# A nanobody against a lactococcin 972 family bacteriocin

The starting design was a 124-residue nanobody that sat with its CDR3 across the strands and neighbouring loops of its target, an Actinomycetes bacteriocin of the lactococcin 972 family. All structures and binding outcomes here were computed, and none was checked by experiment.

Target sequence: MKRSISTGLATIVMVMGAALTASALSYAGSKYGQYTYTSGSFISIRDNAGDRKFPAVNYKYDGGTKQDGLANKSGYGTTVTKYAPSKITAIQPCLSRSAPFPMGCGDWIY

Starting nanobody: EVQLVESGGGLVQPGGSLRLSCAASGFTFSSAWMSWVRQAPGKGLEWIGRINTGGSTKYNPSLKSLVTISRDNSKNTLYLQMNSLRAEDTATYYCAKAFSSDDDSADPGDLGYWGQGTTVTVSS

In silico complex, binder last:
């Protein structure tokens, strides 16, 4: 059994060979200023960044063949949500930098 | 990784025309909303316009008569056609990708990915 646990007890691991459940991925951490989780095609990102930065997350869907993203530009402490066209199978947390510098992004989480 | 590489900048005479290109890789170009932004020396970023996945464009009203944005999805390339150039159009021109496919913001600070820029100088 492999688990993805980023901060404490908030997010449930993937269970291989057991009953099928909605895919759940998560990231929580100060480096990319967010708490992000998925459930199937649903994705939620909470802004924990502050200080004029905004957090965002890339995600893969359609069996990993397509990618889109979600940015939380609504301010510290807010949550933004979206439904992907199909199940989300990976996420990559990112945090803004001053334009025109690219966002800083972490590793993909599967 | 997302990569955007602008080209086609250089010296051009006032009244001239120039087409800039942006070669894209590391993402599905045909599914992305793409933008052009410029920065004149000593000035802030100025949004030029964007093109969505269907080829529909939206422009900065102050620049609409001077520019045309197009894309060729078969070549993963974004274009900016500029006409009737003047000295005040001297700037670094950036290709940018919207972070999400449904973000229709004209604020350069809302764009997630940027090229290195190509410099256009309009001078006699």
């Amino acid at each position: 059994m492999k688990r993805s646990i980023s901060t404490g007890l908030a997010t449930i691991v993937m269970v291989m060979g057991a009953a099928l459940t909605a895919s759940a991925l998560s990231y929580a951490g100060s480096k990319y200023g967010q708490y992000t989780y998925t459930s199937g095609s649903f994705i939620s990102i909470r802004d924990n960044a502050g200080d004029r930065k905004f957090p965002a997350v890339n995600y893969k869907y359609d069996g990993g063949t397509k990618q889109d993203g979600l940015a939380n530009k609504s301010g510290y402490g807010t949550t933004v949500t979206k439904y992907a066209p199909s199940k989300i199978t990976a996420i990559q947390p990112c945090l803004s930098r001053s334009a025109p510098f690219p966002m800083g992004c972490g590793d993909w989480i599967y | 990784e997302v990569q955007l590489v602008e080209s086609g900048g250089g010296l051009v005479q006032p009244g001239g025309s120039l087409r800039l290109s942006c070669a894209a890789s590391g993402f599905t170009f045909s599914s992305a909303w793409m933008s052009w932004v410029r920065q004149a020396p000593g000035k802030g970023l100025e949004w030029i316009g964007r093109i969505n996945t269907g080829g529909s464009t939206k422009y900065n009203p102050s620049l609409k008569s001077l520019v045309t944005i197009s894309r060729d999805n078969s070549k993963n390339t974004l274009y900016l056609q500029m006409n009737s150039l003047r000295a005040e159009d001297t700037a670094t021109y950036y290709c940018a990708k919207a972070f999400s496919s449904d973000d229709d913001s004209a604020d350069p600070g809302d764009l997630g990915y940027w090229g290195q820029g190509t410099t256009v100088t309009v001078s006699s």

With each chain numbered sequentially, binder Phe99 lay against target Ala56, Val57, Asn58, Gly69, Leu70, Cys94 and Met103. Around it, CDR3 aspartates paired with target Lys73 and Lys82, while the nanobody's framework met the target loop at Ala99 and Pro100.

## CDR3 at target Asp68 and the loop edge

The first step, Ser101Gln, lowered predicted binding. Binder Ser101 had hydrogen-bonded to target Asp68 through both backbone and side chain. Glutamine may have been too long to keep that geometry, but the variant could not be placed reliably, and serine stayed.

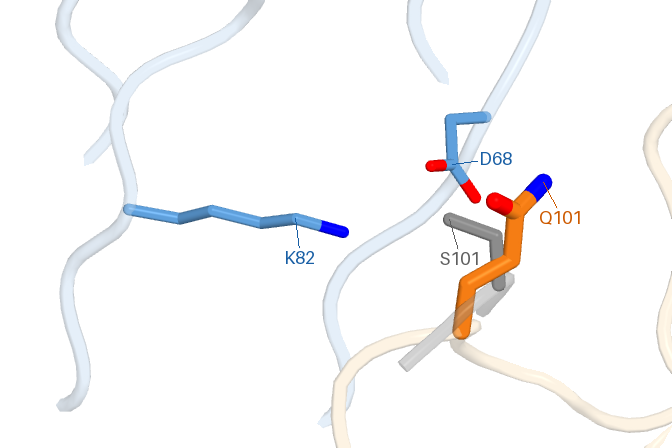
Ser101Gln laid onto the earlier design's pose, with the old side chain gray, the new one orange, and target Asp68 and Lys82 blue. The close-ups each come from a single predicted structure, whose polar contacts are dashed; the text counts only contacts that most of the models share.

Once Gly109Arg and Leu111Phe were introduced, the modelled interaction strengthened. Binder residue 109 only grazed target Phe54 and Ala99 before and after, and residue 111 had no lasting contact in either form. The contacts did not explain the gain, and both substitutions were carried forward.

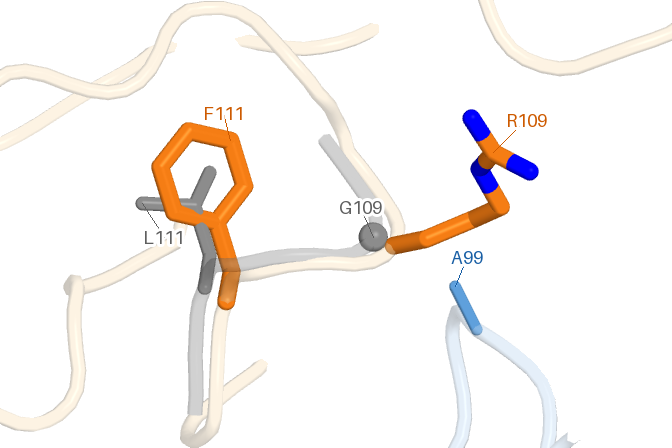
Gly109Arg and Leu111Phe, with target Ala99.

Introducing Pro108Tyr and Arg109His decreased predicted affinity relative to that new design. The tyrosine rested against target Ala99, which proline had only brushed, and the histidine remained as peripheral as the arginine. The added contact brought no net benefit, and the pair was dropped.

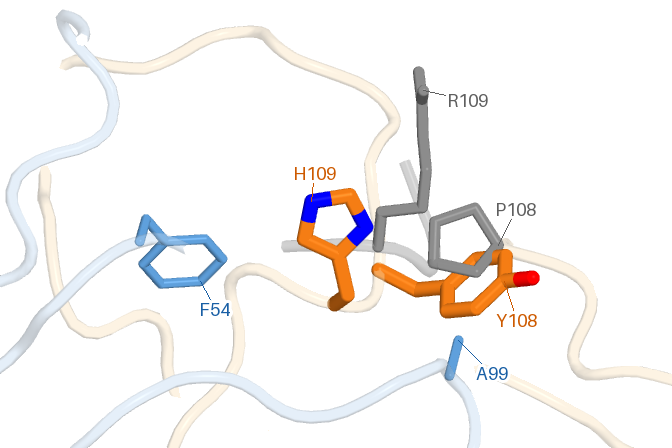
Pro108Tyr and Arg109His, with target Phe54 and Ala99.

The Ser101Lys and Arg109Phe variant was predicted to bind far more weakly than the best design so far. Lysine might in principle have paired with target Asp68 in place of serine's hydrogen bond, but no dependable pose emerged. The loss of the binder's peripheral arginine could also have contributed.

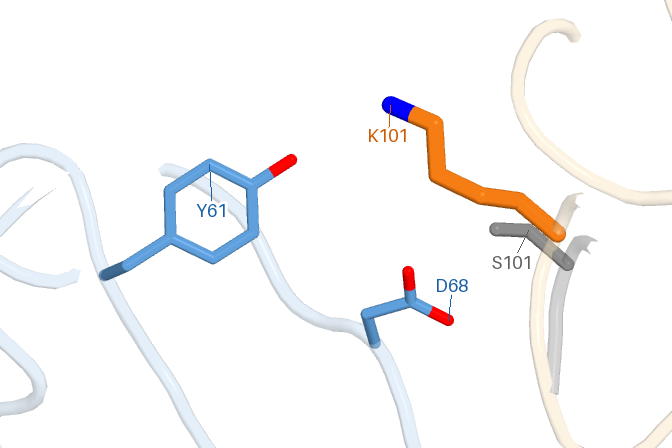
Ser101Lys, with target Tyr61 and Asp68.

## The strand face and target Met103

The binder was next modified by Phe99Arg and Gly112Leu, and its computed affinity fell. The complex was too uncertain to read. Arginine would have brought a charge to the largely nonpolar patch under the phenylalanine, and leucine may have disturbed the main-chain hydrogen bond between binder Gly112 and target Met103.

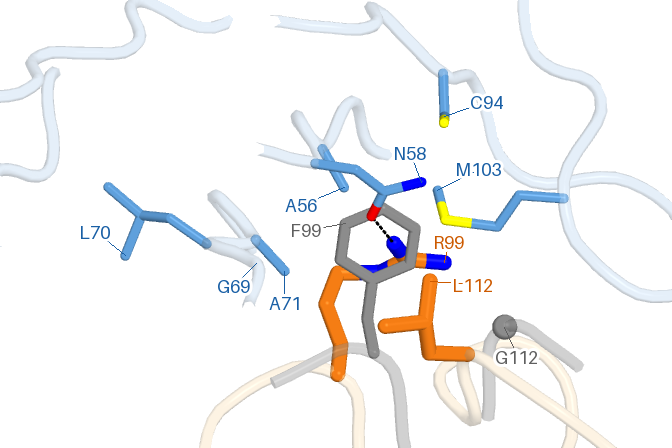
Phe99Arg and Gly112Leu, with target Ala56, Asn58, Leu70, Cys94 and Met103.

In the Phe99Leu and Ala106Asp variant, the binder's predicted hold was about the same. Leucine kept target Ala56 and Met103 and traded the ring's other partners for Phe54 and Ala71, while binder residue 106 stayed clear of the target. The aromatic ring thus seemed dispensable, though neither substitution was kept.

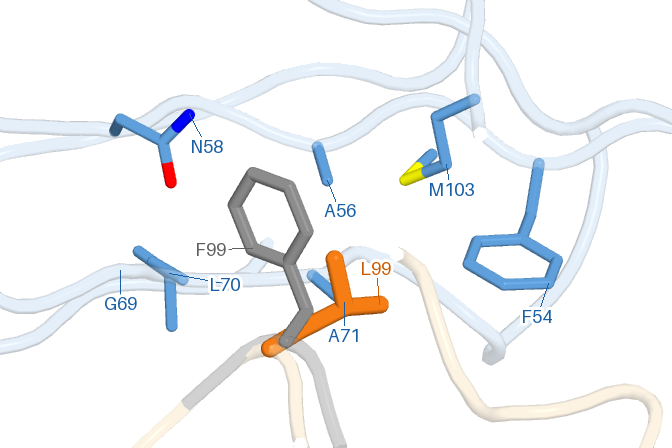
Phe99Leu, with target Phe54, Ala56, Ala71 and Met103.

With Ser101Asp and Gly112Ala, predicted binding went down sharply. No trustworthy pose remained, so the cause was a matter of inference. Aspartate would have set a negative charge beside target Asp68, serine's former partner, and even a methyl group at binder position 112 might have crowded the backbone pairing with target Met103.

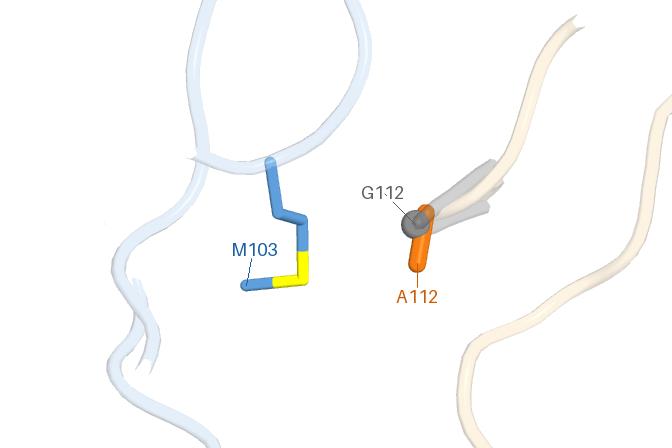
Gly112Ala, with target Met103.

Once Phe99Tyr and Asp110Ser were in place, the computed interaction weakened, and the binder's placement became uncertain. Serine could not reproduce the salt bridge from binder Asp110 to target Lys73, and tyrosine added a hydroxyl to a ring already lying against the strands. Either could have been responsible.

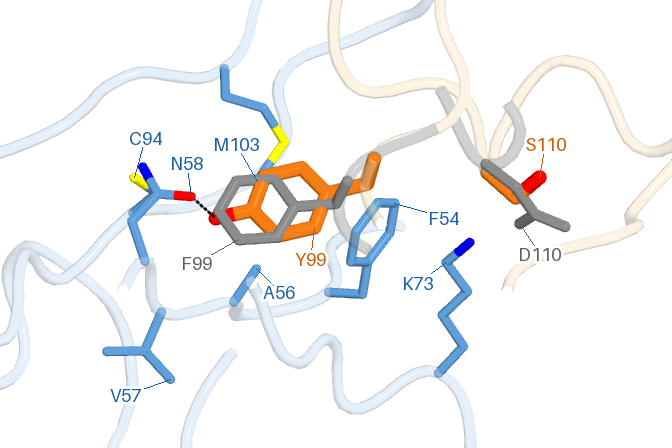
Phe99Tyr and Asp110Ser, with target Ala56, Asn58, Lys73 and Met103.

Introducing Phe99Ala alone greatly increased predicted affinity, and it was carried forward. The ring's broad packing gave way to a main-chain hydrogen bond between binder Ala99 and target Gly69. Binder Tyr113 now leaned on target Met103, while binder Ser100 lost its packing against Gly69. For all its contacts, the phenylalanine may have been propping CDR3 away from a better fit.

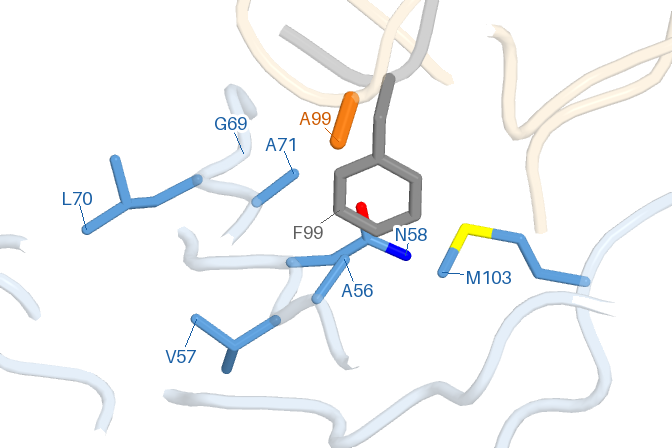
Phe99Ala, with target Ala56, Asn58, Gly69, Leu70 and Met103.

## Target Lys73 and the adjoining strands

The Thr53Ser and Asp110Glu variant was predicted to bind more strongly and became the best design so far. Binder residue 53, in CDR2, made no stable contact either way. By this stage binder Asp110 still touched target Lys73 but had lost its salt bridge, and glutamate made both interactions. Its extra methylene plausibly supplied the reach, although the two substitutions were never separated.

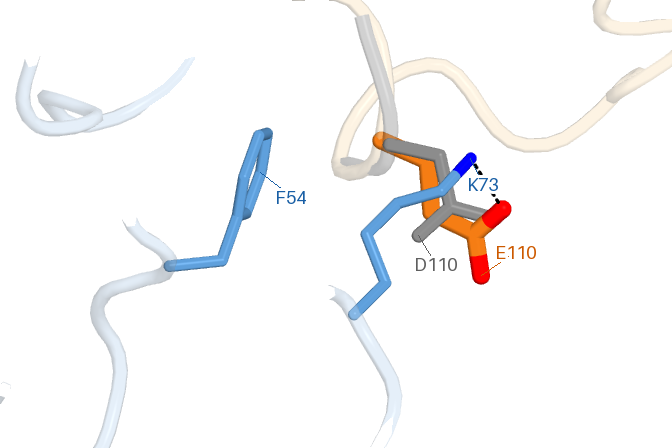
Asp110Glu, with target Phe54 and Lys73.

The next step brought Ala99Phe and Ser101Arg, and modelled affinity fell steeply. Where the alanine by now only skimmed the strands, phenylalanine pressed on target Phe54, Ala56, Ala71 and Met103. Arginine hardly reached target Asp68, forfeiting serine's hydrogen bonds. Bonds from binder Gly26 and Thr28 to target Gln67, and from binder Gly112 to target Met103, also vanished, suggesting that the added bulk had shifted the nanobody.

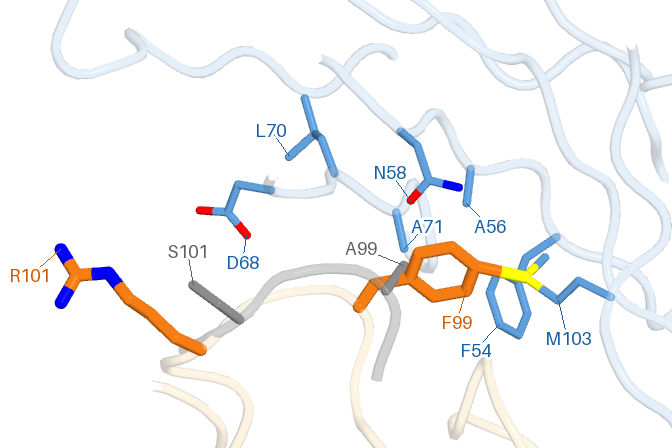
Ala99Phe and Ser101Arg, with target Phe54, Ala56, Asp68, Ala71 and Met103.

## From target Asn58 to the Gln67–Ala71 strand

In the Thr28Leu and Tyr113Met variant, the predicted hold on the target was much weaker. Binder Tyr113 had hydrogen-bonded to target Asn58 and lain against Met103 and Cys105, a mixed surface well suited to a ring with a polar tip. Methionine kept none of this. In CDR1, leucine lost threonine's bond to the backbone of target Gln67 and merely brushed that residue and Lys66. Binder Gly26 also let go of Gln67, and binder Leu45 of target Pro100.

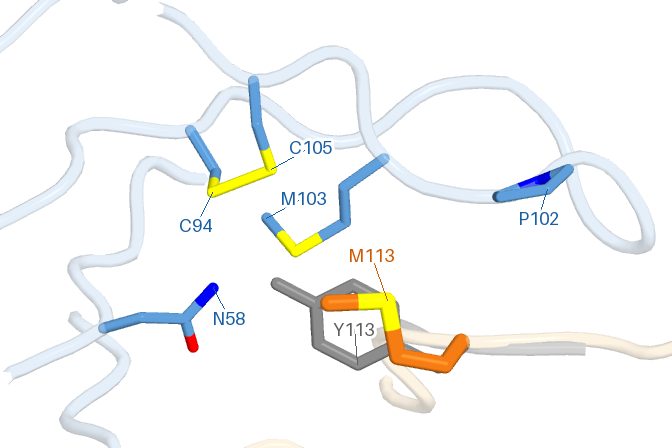
Tyr113Met, with target Asn58, Cys94, Pro102, Met103 and Cys105.

With Ala99Asn, predicted binding went down. Asparagine engaged the strands more than alanine had, packing against target Ala56 and Ala71 and making a main-chain bond to Gly69, but binder Tyr113 came off target Met103. A larger side chain here apparently gained local contact at the expense of the fit nearby.

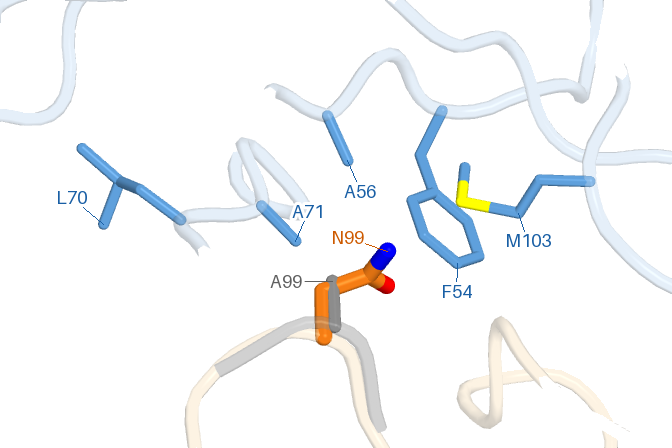
Ala99Asn, with target Phe54, Ala56, Leu70, Ala71 and Met103.

Once Ser100Asp and Ser105Glu were introduced, the modelled interaction weakened greatly, leaving no reliable pose. Binder Ser100 had hydrogen-bonded to target Lys82 and the backbone of Gly69, whereas binder Ser105 only grazed target Lys73. Nearby lysines were evidently not enough to favor this acidic pair, perhaps because aspartate could not donate a hydrogen bond as serine could.

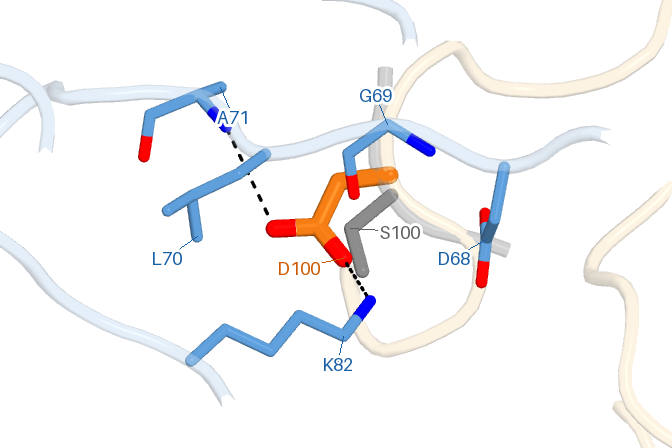
Ser100Asp, with target Asp68, Gly69 and Lys82.

Introducing Ala99Ser and Tyr113Leu decreased predicted affinity by a wide margin, and the complex could not be modelled with confidence. Leucine lacked the hydroxyl and ring that had served target Asn58, Met103 and Cys105, and serine added polarity where alanine had lightly met the strands. The result echoed the earlier loss of Tyr113, again without isolating it.

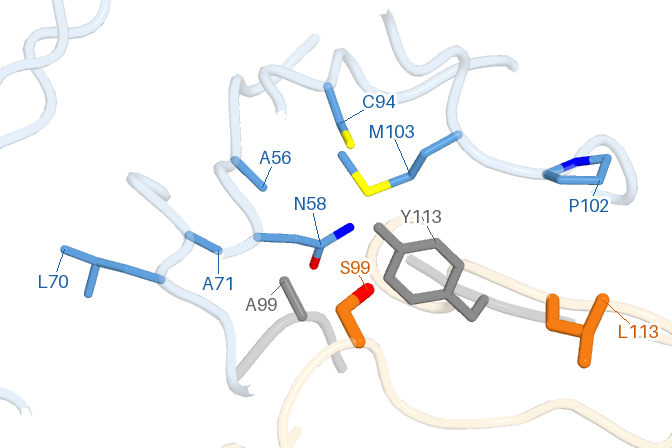
Ala99Ser and Tyr113Leu, with target Ala56, Asn58, Ala71 and Met103.

## Target Asp68 and the Ala99–Pro102 loop

The Ala98Gly and Ser101Leu variant was predicted to bind more strongly, and both substitutions were kept. Leucine preserved the backbone hydrogen bond to target Asp68 and replaced the hydroxyl's bond with packing. Binder residue 98 had no persistent contact in either form, though glycine may have let CDR3 relax. Binder Trp114 gained target Pro102, while the bonds from binder Gly26 and Thr28 to target Gln67 and from binder Ser100 to target Gly69 were lost. Those bonds were apparently expendable in this setting.

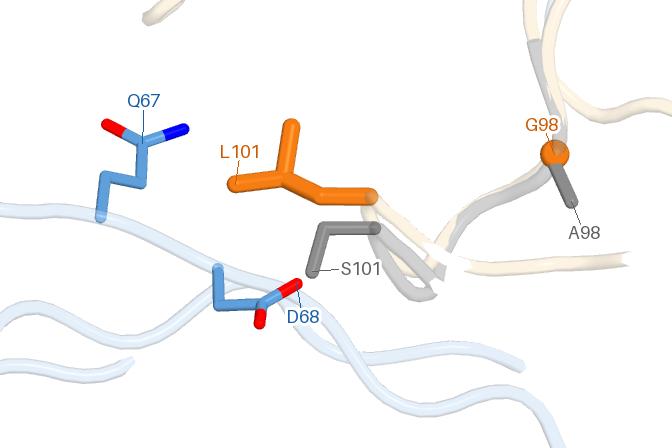
Ser101Leu and Ala98Gly, with target Gln67 and Asp68.

The binder was then modified by Pro108Trp, and its computed affinity fell. Tryptophan settled on target Ala99, which proline had scarcely reached, but binder Leu45, Tyr113 and Trp114 lost their packing against target Pro100, Met103 and Pro102, respectively. A large ring here may have levered the target loop away, which would also fit the earlier tyrosine result.

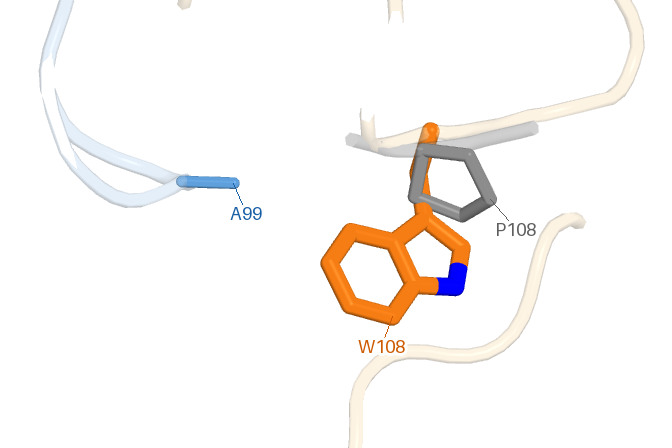
Pro108Trp, with target Ala99.

## The interface as a whole

The best design overall carried Thr53Ser, Ala98Gly, Phe99Ala, Ser101Leu, Gly109Arg, Asp110Glu and Leu111Phe. It was predicted to bind far better than the start, with a confidently modelled interface.

Final nanobody: EVQLVESGGGLVQPGGSLRLSCAASGFTFSSAWMSWVRQAPGKGLEWIGRINSGGSTKYNPSLKSLVTISRDNSKNTLYLQMNSLRAEDTATYYCAKGASLDDDSADPREFGYWGQGTTVTVSS

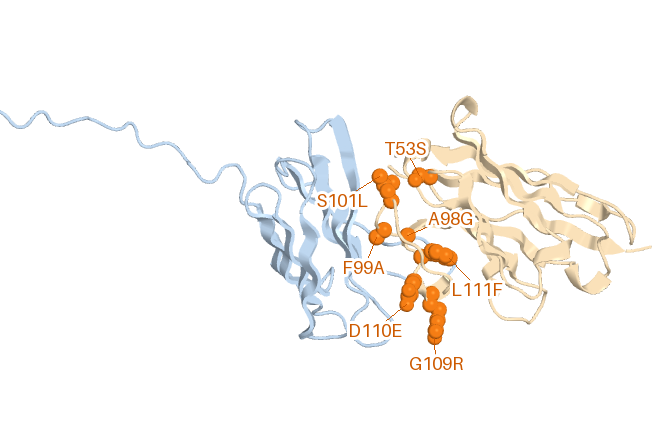
The whole final complex, with the target pale blue, the binder pale orange, and side chains that differ from the start as orange spheres.

The predictions favored a small, nonpolar side chain at binder position 99, where alanine ended up against target Ala71 and beat both phenylalanine and asparagine in single substitutions. At binder position 101 they favored serine or leucine, each keeping the backbone bond to target Asp68. Target Lys73 was met by acidic side chains, binder Asp103 and Glu110.

The favored designs also retained binder Gly112 for main-chain pairing with target Met103, and binder Tyr113 to span target Asn58 and Met103. The nanobody's framework residues Leu45, Tyr94 and Trp114 supplied a hydrophobic surface for the target loop from Ala99 to Pro102.

On the binder, the predictions argued against large aromatics at 108 and glutamine at 101. Less certainly, since these came only in paired substitutions, they argued against a charge at 101, acids at 100 and 105, serine at 110, and replacing Gly112 or Tyr113. More contact at one residue was not favored when it cost the fit of the rest.